# Nanobody changes at a helical face of a DnaA C-terminal domain-containing protein

The nanobody (VHH) covered a mostly helical surface of its target, a chromosomal replication initiator DnaA C-terminal domain-containing protein. Hydrophobic side chains lay there among polar and charged ones, with loops also bordering the site.

Target sequence: MITAKFRTPRQNLLKRKPLFVDQDIINNLVSKVSKACNIDAKLITKKGRYRPQVLARNMCFYILHVHYKQKAAQIAPYFHRDRTTVLHGINTFVNDVEVVPFYMEQYTEVRSKIKIPKLYSENY

Starting nanobody: QVQLQESGGGLVQAGGSLRLSCAASGNSIDDYYVGWYRQAPGKEREFVAGILSDSTNYADSVKGRFTISRDNAKNTVYLQMNSLKPEDTAVYYCAALDLEEFKWYWGQGTQVTVSS

Modelled complex:
Amino acid sequence: MITAKFRTPRQNLLKRKPLFVDQDIINNLVSKVSKACNIDAKLITKKGRYRPQVLARNMCFYILHVHYKQKAAQIAPYFHRDRTTVLHGINTFVNDVEVVPFYMEQYTEVRSKIKIPKLYSENY
Amino acid sequence: QVQLQESGGGLVQAGGSLRLSCAASGNSIDDYYVGWYRQAPGKEREFVAGILSDSTNYADSVKGRFTISRDNAKNTVYLQMNSLKPEDTAVYYCAALDLEEFKWYWGQGTQVTVSS
């Protein structure tokens, strides 16, 4: 039995601000996911339900939401989706990486190559 | 860190219903992914249902019969299990995922037994 230290949800609100995200950051992330998942980058942003395309797109949603602190509504336009679809994709991604170790390996590779800059308020 | 305690398990006849509860302490579950998993004797643990914000997801084997829900005021996640079958017999675990650290916190499990 392991007891971890308590923390508040989202850590201290004064220290956790959304990172700036623009099309260049989206393109860079999509490129890294494309390489890790061995799928054409254009397929990641296109509509479609081809399983590797869906997994790669959901990985982008997860990373943007969790690590870049973007709300689902802010993510959705970059992928021509709505908020509900993005949230469902993140939900599905969590389950997929829990069930399939190869998908966790792909995510870990992408995660290791992302450089997430500190928020200005955290460096002040 | 969050601590989870499952309750509501028991013996029920096939076709019956049962509601499991997963009470969280030590942290609010509002920002966690919360899932129910189950493990029957001699089998691997399998996903049952998960909830993130207002998005829910279900295993095909329980879709339409089970409903996951969350009550943030009580810091509790529920699994309503209807039309139970003997195949649903298992220990049911509640699990919460800290999305940033990708770290799982597990409850102790509650036994559900569905008799023929």

All structures and outcomes were computed, and none was confirmed by experiment. Each mutant was made from and compared with the template, the leading design at that point. Residues are numbered sequentially along each chain, without an antibody numbering scheme.

## p.Leu52Ile

The binder's Leu52, in CDR2, rested against target Ile90. Under p.Leu52Ile, predicted binding was worse, and the template was kept. Ile52 contacted target Asn91 instead, the binder shifted, and its Ser55 lost a hydrogen bond to Asn91. Branching closer to the backbone may have disturbed the seating of the loop.

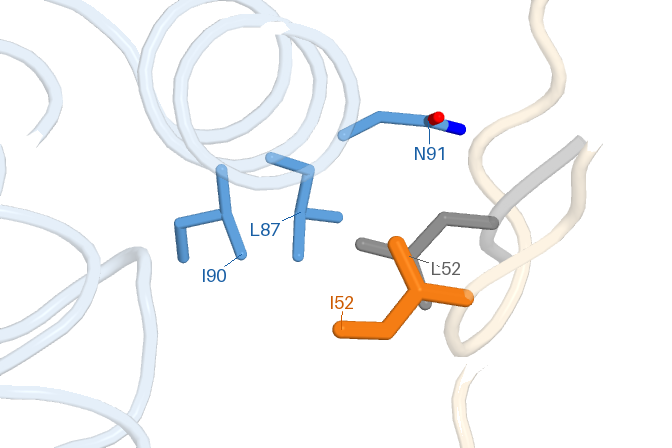
The p.Leu52Ile change beside target Leu87, Ile90 and Asn91, with the old side chain gray, the new one orange and target residues blue. The close-ups each come from a single predicted structure, whose polar contacts are dashed; the text follows the consensus of the predictions, so the two can differ.

## p.Trp104Phe

In CDR3, Trp104 lay against target Val94 and Glu98 and hydrogen-bonded to the latter. Predicted affinity for the p.Trp104Phe variant went down sharply. The mutant could not be placed reliably on the target and was dropped. Phenylalanine is smaller and lacks the indole NH, so both coverage and the hydrogen bond probably suffered.

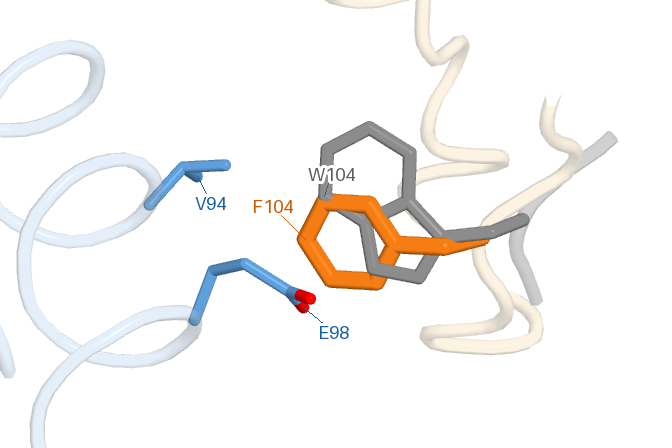
The p.Trp104Phe change with target Val94 and Glu98.

## p.Asn57Thr and p.Leu97Ile

Asn57 of CDR2 only grazed target His88, Asn91 and Thr92, while Leu97 of CDR3 sat against target Val94. Together, p.Asn57Thr and p.Leu97Ile greatly reduced predicted affinity, and neither was kept. No dependable binding arrangement emerged. Both introduced β-branched side chains, which can constrain a loop, but their effects could not be separated.

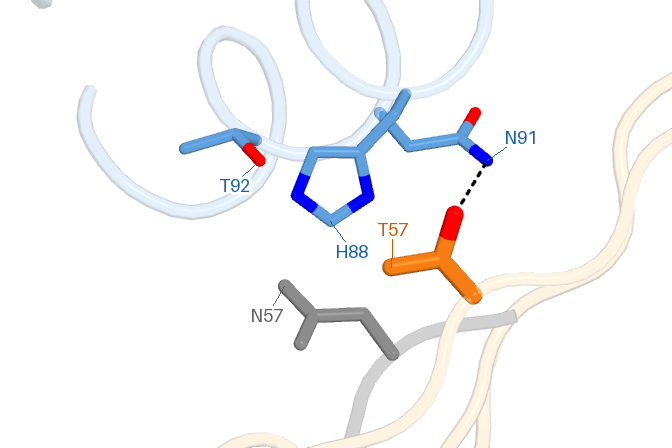
The p.Asn57Thr change with target His88, Asn91 and Thr92.

## p.Ser28Phe and p.Tyr33Asn

Within CDR1, Ser28 had no consistent partner on the target, and Tyr33 leaned on target Val94. Under p.Ser28Phe with p.Tyr33Asn, modelled binding was much worse, so the template stood. The mutant's position on the target was uncertain. Losing the ring over Val94 was a plausible cause, though the bulky Phe28 could also have contributed.

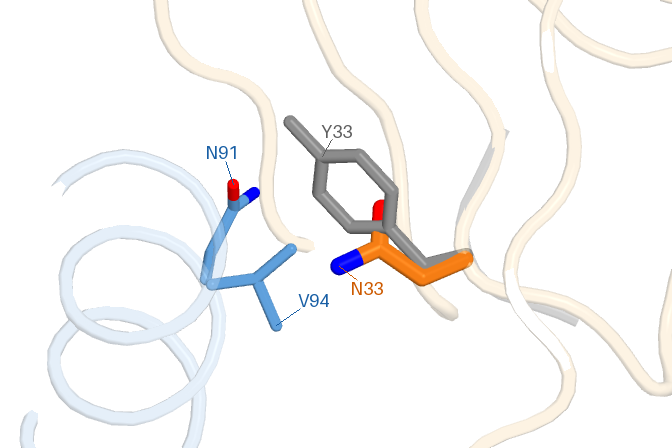
The p.Tyr33Asn change near target Asn91 and Val94, with the mutant laid onto the template's pose.

## p.Ser55Asn

Ser55 of CDR2 touched target Leu87 and hydrogen-bonded to target Asn91 through both backbone and side chain. Predicted affinity for the p.Ser55Asn variant fell steeply, and it was set aside. Its complex was too uncertain to read for contacts. Asparagine can also form hydrogen bonds, but it was probably too large for a place where serine brought the backbone close to the helix.

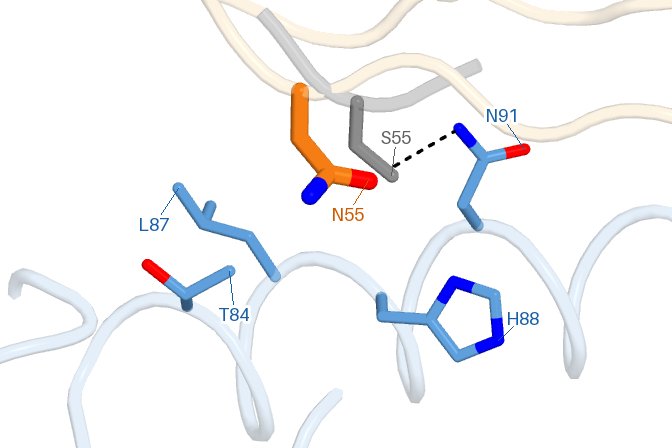
The p.Ser55Asn change with target Thr84, Leu87, His88 and Asn91.

## p.Tyr33Arg

The binder's Tyr33, which covered target Val94, was next changed alone. The p.Tyr33Arg substitution reduced predicted affinity and was not adopted. No well-defined complex was obtained. A flexible, charged side chain was presumably a poorer cover for valine than an aromatic ring.

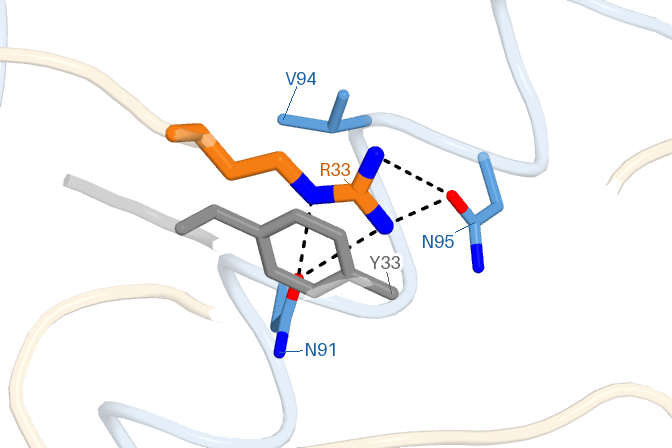
The p.Tyr33Arg change with target Asn91, Val94 and Asn95.

## p.Leu99Ile and p.Phe102Leu

In CDR3, Leu99 nestled against target Tyr62 and Val66, with a backbone hydrogen bond to Tyr62, while Phe102 met target Tyr62, Val97 and Met104. Under p.Leu99Ile with p.Phe102Leu, predicted binding was far worse, and both were discarded. The mutant had no reliable placement. Both positions stayed hydrophobic, suggesting that this patch needed particular shapes, although either change could have been responsible.

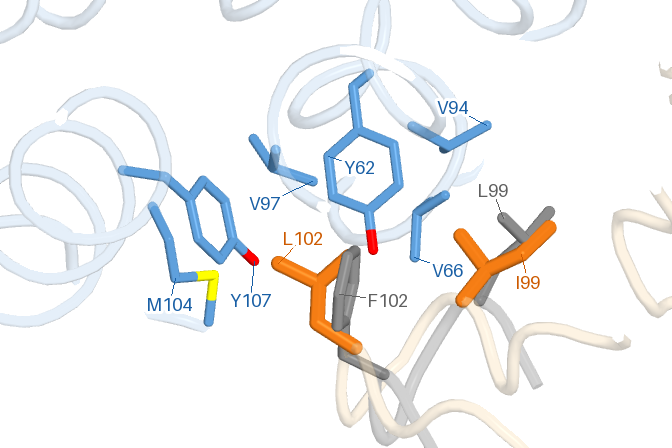
The p.Leu99Ile and p.Phe102Leu changes with target Tyr62, Val66, Val94, Val97, Met104 and Tyr107.

## p.Leu97Asn

Leu97 of CDR3 contacted target Val94, as did the binder's Tyr33 and Trp104. Predicted affinity for the p.Leu97Asn variant went up substantially, and this mutant became the template.

Asn97 itself only brushed Val94. Elsewhere, binder Phe102 gained contact with Val94 and framework Tyr37 formed a hydrogen bond to target Asn95, while binder Glu100 lost contact with target Val66. A compact, polar, non-β-branched residue may have let its neighbours settle more closely onto the helix, making the benefit indirect.

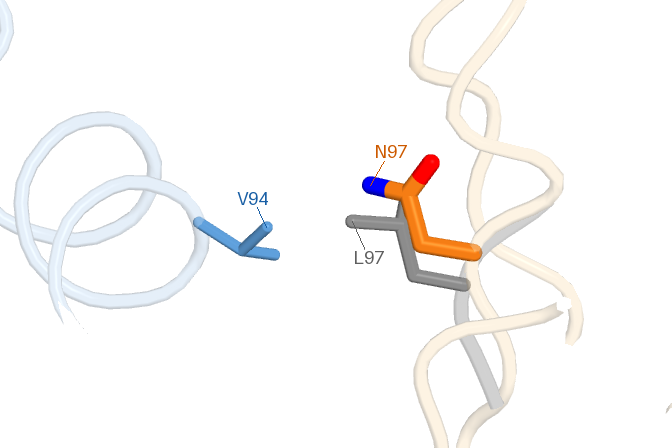
The p.Leu97Asn change with target Val94.

## p.Leu99Ser

In the new template, binder Leu99 touched target Tyr62, Val66 and Val94 and retained its backbone hydrogen bond to Tyr62. The p.Leu99Ser substitution severely reduced modelled affinity and was not carried forward. The binder's location became uncertain. Serine could in principle make the same backbone bond, so the loss probably came from removing a side chain that fitted this hydrophobic patch.

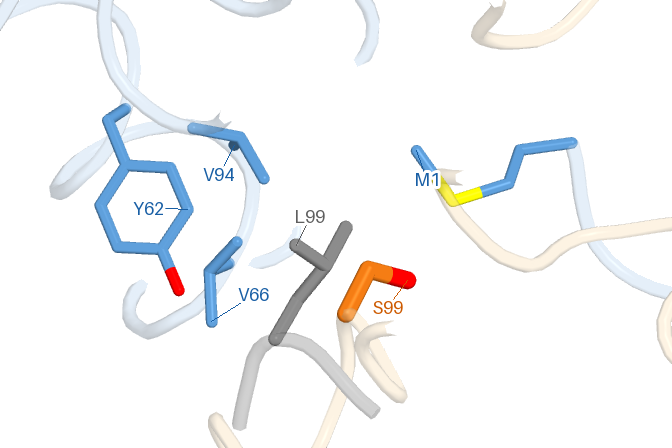
The p.Leu99Ser change with target Met1, Tyr62, Val66 and Val94.

## p.Phe102Tyr

The ring of binder Phe102 lay among target Tyr62, Val94, Val97 and Met104. Under p.Phe102Tyr, predicted binding was essentially unaffected, and the template kept phenylalanine. Tyr102 still met Val94, Val97 and Met104 and added hydrogen bonding to the target backbone at Val94 and Glu98, but lost contact with Tyr62. The new bonding may simply have offset that loss and the cost of taking a hydroxyl out of water.

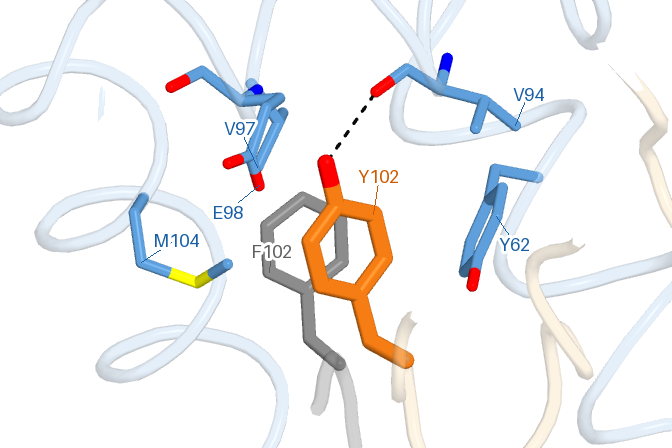
The p.Phe102Tyr change with target Tyr62, Val94, Val97, Glu98 and Met104.

## p.Ser28Val and p.Gly50Leu

Ser28 of CDR1 made no lasting contact with the target, and Gly50 of CDR2 lay just within reach of target Asn91. Predicted affinity for the variant carrying p.Ser28Val and p.Gly50Leu dropped heavily, leaving the template in place. No trustworthy complex resulted. Leucine may have crowded Asn91 where glycine had left room, but an effect of Val28 could not be excluded.

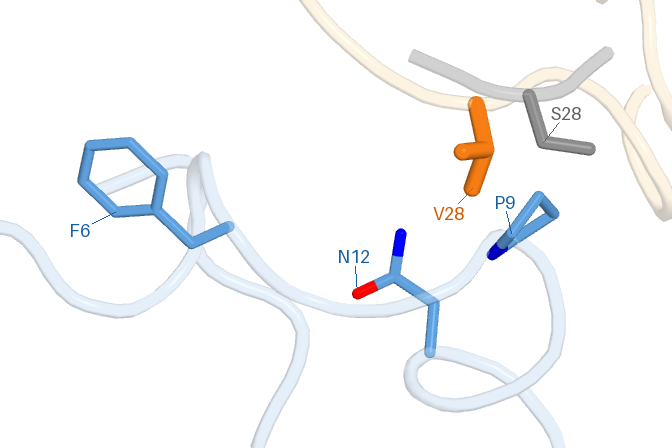
The p.Ser28Val change with target Phe6, Pro9 and Asn12.

## p.Ser55Phe

Binder Ser55 still sat against target Leu87 and hydrogen-bonded to target Asn91. The p.Ser55Phe substitution markedly reduced predicted affinity and was dropped. This mutant also lacked a well-defined position on the target. Phenylalanine removed the hydroxyl and added bulk, and together with the asparagine result this suggested a tight space suited to a small residue.

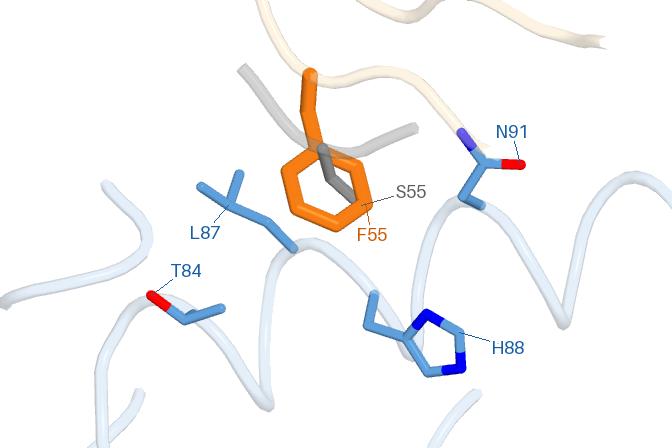
The p.Ser55Phe change with target Thr84, Leu87, His88 and Asn91.

## p.Leu52Ile and p.Ser53Glu

In CDR2, Leu52 rested on target Ile90, while Ser53 made only glancing contact with target Arg83 and Leu87. Under p.Leu52Ile with p.Ser53Glu, predicted binding was better, and both entered the template.

Ile52 again contacted target Asn91. Glu53 reached target His65 with a hydrogen bond and lay along Leu87. Since p.Leu52Ile alone had been unfavorable, glutamate was the likelier source of the gain. However, that earlier mutant lacked Asn97, and p.Ser53Glu was never tested alone.

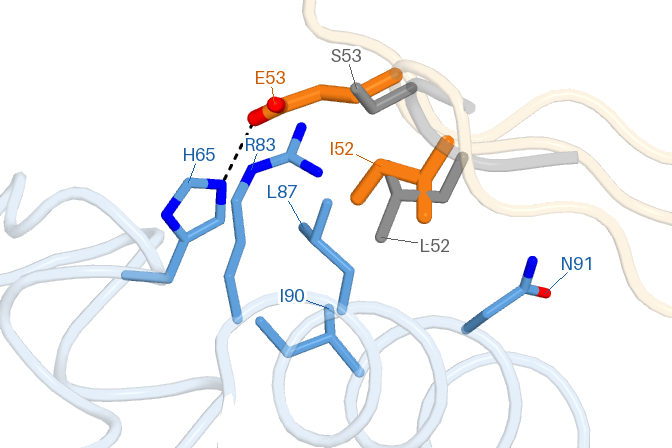
The p.Leu52Ile and p.Ser53Glu changes with target His65, Arg83, Leu87, Ile90 and Asn91.

## p.Glu53Asp

Binder Glu53 hydrogen-bonded to target His65 and leaned on target Leu87. Predicted affinity for the p.Glu53Asp variant went down, so glutamate stayed. Asp53 held no consistent contact with the target. Binder Ser55 also lost a hydrogen bond to target Asn91, although binder Tyr33 gained one to target Asn95. Aspartate carries the same charge on a side chain one methylene shorter, so reach appeared to matter here.

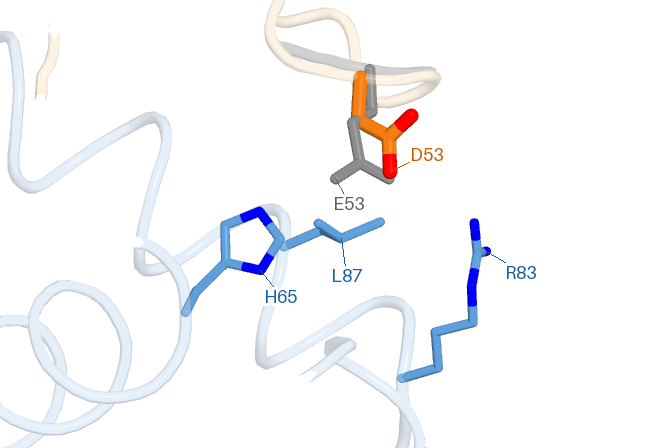
The p.Glu53Asp change with target His65, Arg83 and Leu87.

## p.Trp104Ala

Binder Trp104 continued to cover target Val94 and Glu98 and to hydrogen-bond with Glu98. The p.Trp104Ala substitution drastically reduced modelled affinity, and tryptophan was retained. The mutant could not be positioned with any certainty. Like phenylalanine, alanine offered less surface and no side-chain donor, which pointed again to a need for the whole indole.

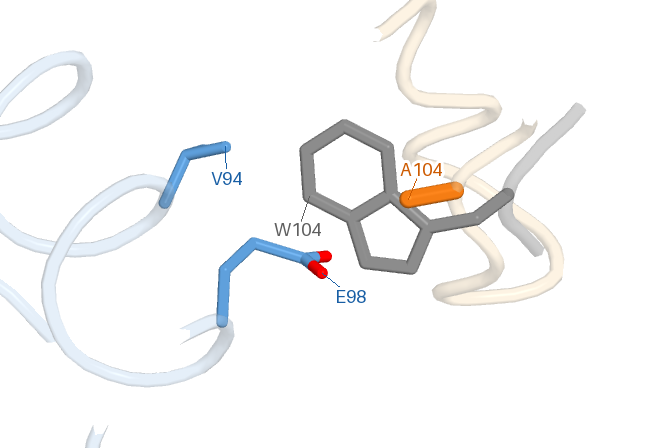
The p.Trp104Ala change with target Val94 and Glu98.

## p.Tyr33His

Tyr33 of CDR1 remained against target Val94. Under p.Tyr33His, predicted binding was much worse, and the template was unchanged. The modelled complex was too doubtful to interpret. Histidine is aromatic, but its smaller, more polar ring probably covered the valine poorly.

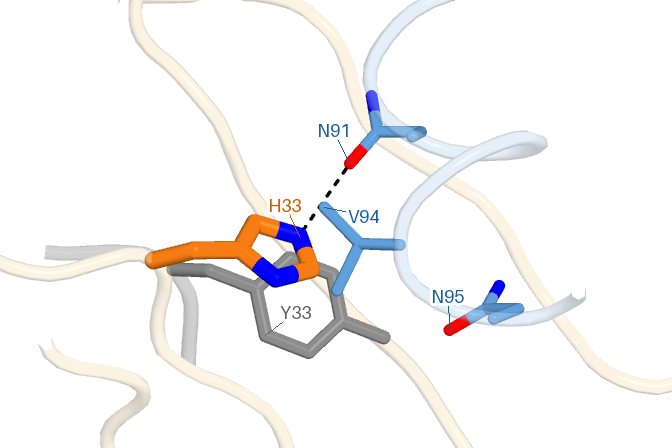
The p.Tyr33His change with target Asn91, Val94 and Asn95.

## p.Tyr33Trp

The same binder tyrosine, resting on target Val94, was replaced with tryptophan. Predicted affinity for the p.Tyr33Trp variant went up, and it became the template. Trp33 kept the Val94 contact, extended over target Asn91, and hydrogen-bonded to that residue's backbone and side chain. A preference for a large, mostly nonpolar aromatic surface would explain this gain as well as the losses with arginine, histidine and the asparagine-containing pair.

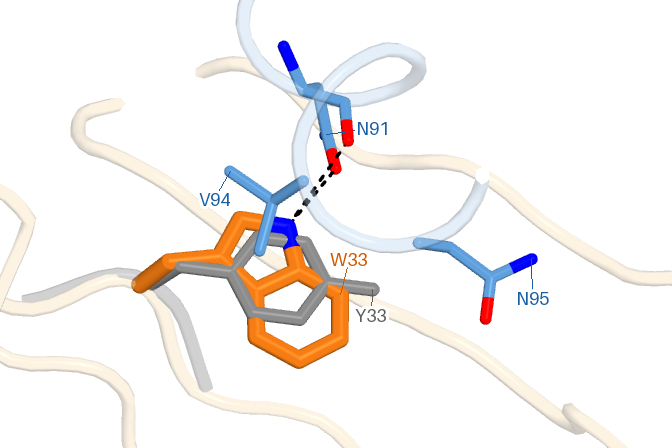
The p.Tyr33Trp change with target Asn91, Val94 and Asn95.

## The final design

The best design overall carried p.Tyr33Trp, p.Leu52Ile, p.Ser53Glu and p.Leu97Asn. Its predicted binding was far better than that of the starting nanobody, and its interface was modelled with confidence.

Final nanobody: QVQLQESGGGLVQAGGSLRLSCAASGNSIDDYWVGWYRQAPGKEREFVAGIIEDSTNYADSVKGRFTISRDNAKNTVYLQMNSLKPEDTAVYYCAANDLEEFKWYWGQGTQVTVSS

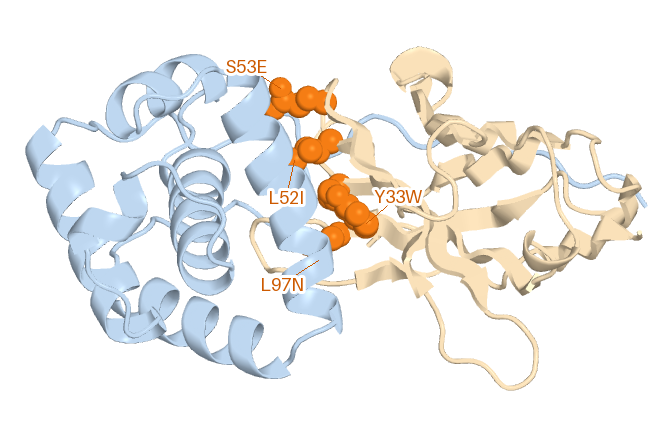
The whole final complex, with the target pale blue, the binder pale orange and the side chains that differ from the start shown as orange spheres.

## What the predictions favored at this site

The interface centered on the target helix bearing Asn91, Val94 and Glu98. The predictions favored large aromatics around Val94: tryptophan at binder positions 33 and 104, hydrogen-bonding to Asn91 and Glu98 respectively, and phenylalanine or tyrosine at 102, reaching Val97 and Met104. Leucine was preferred at binder position 99, against target Tyr62 and Val66. At 97, asparagine did much better than leucine despite the hydrophobic surroundings.

In CDR2, the predictions favored a small serine at 55 for hydrogen bonding to target Asn91, and a glutamate at 53 long enough to reach target His65. Isoleucine at 52 had support only alongside that glutamate. Salt bridges joined binder Asp31 to target Lys15, binder Arg45 to target Glu98, binder Asp54 to target Arg83, and binder Glu100 to target Arg16 and Lys69, though none of these binder residues was varied.

The changes to avoid, on these predictions, were smaller side chains at binder positions 33, 99 and 104, arginine at 33, larger residues at 55 and a shorter acid at 53. Bulk at 28 or 50, β-branching at 57, 97 or 99, and leucine at 102 were suspect, but were tested only in pairs.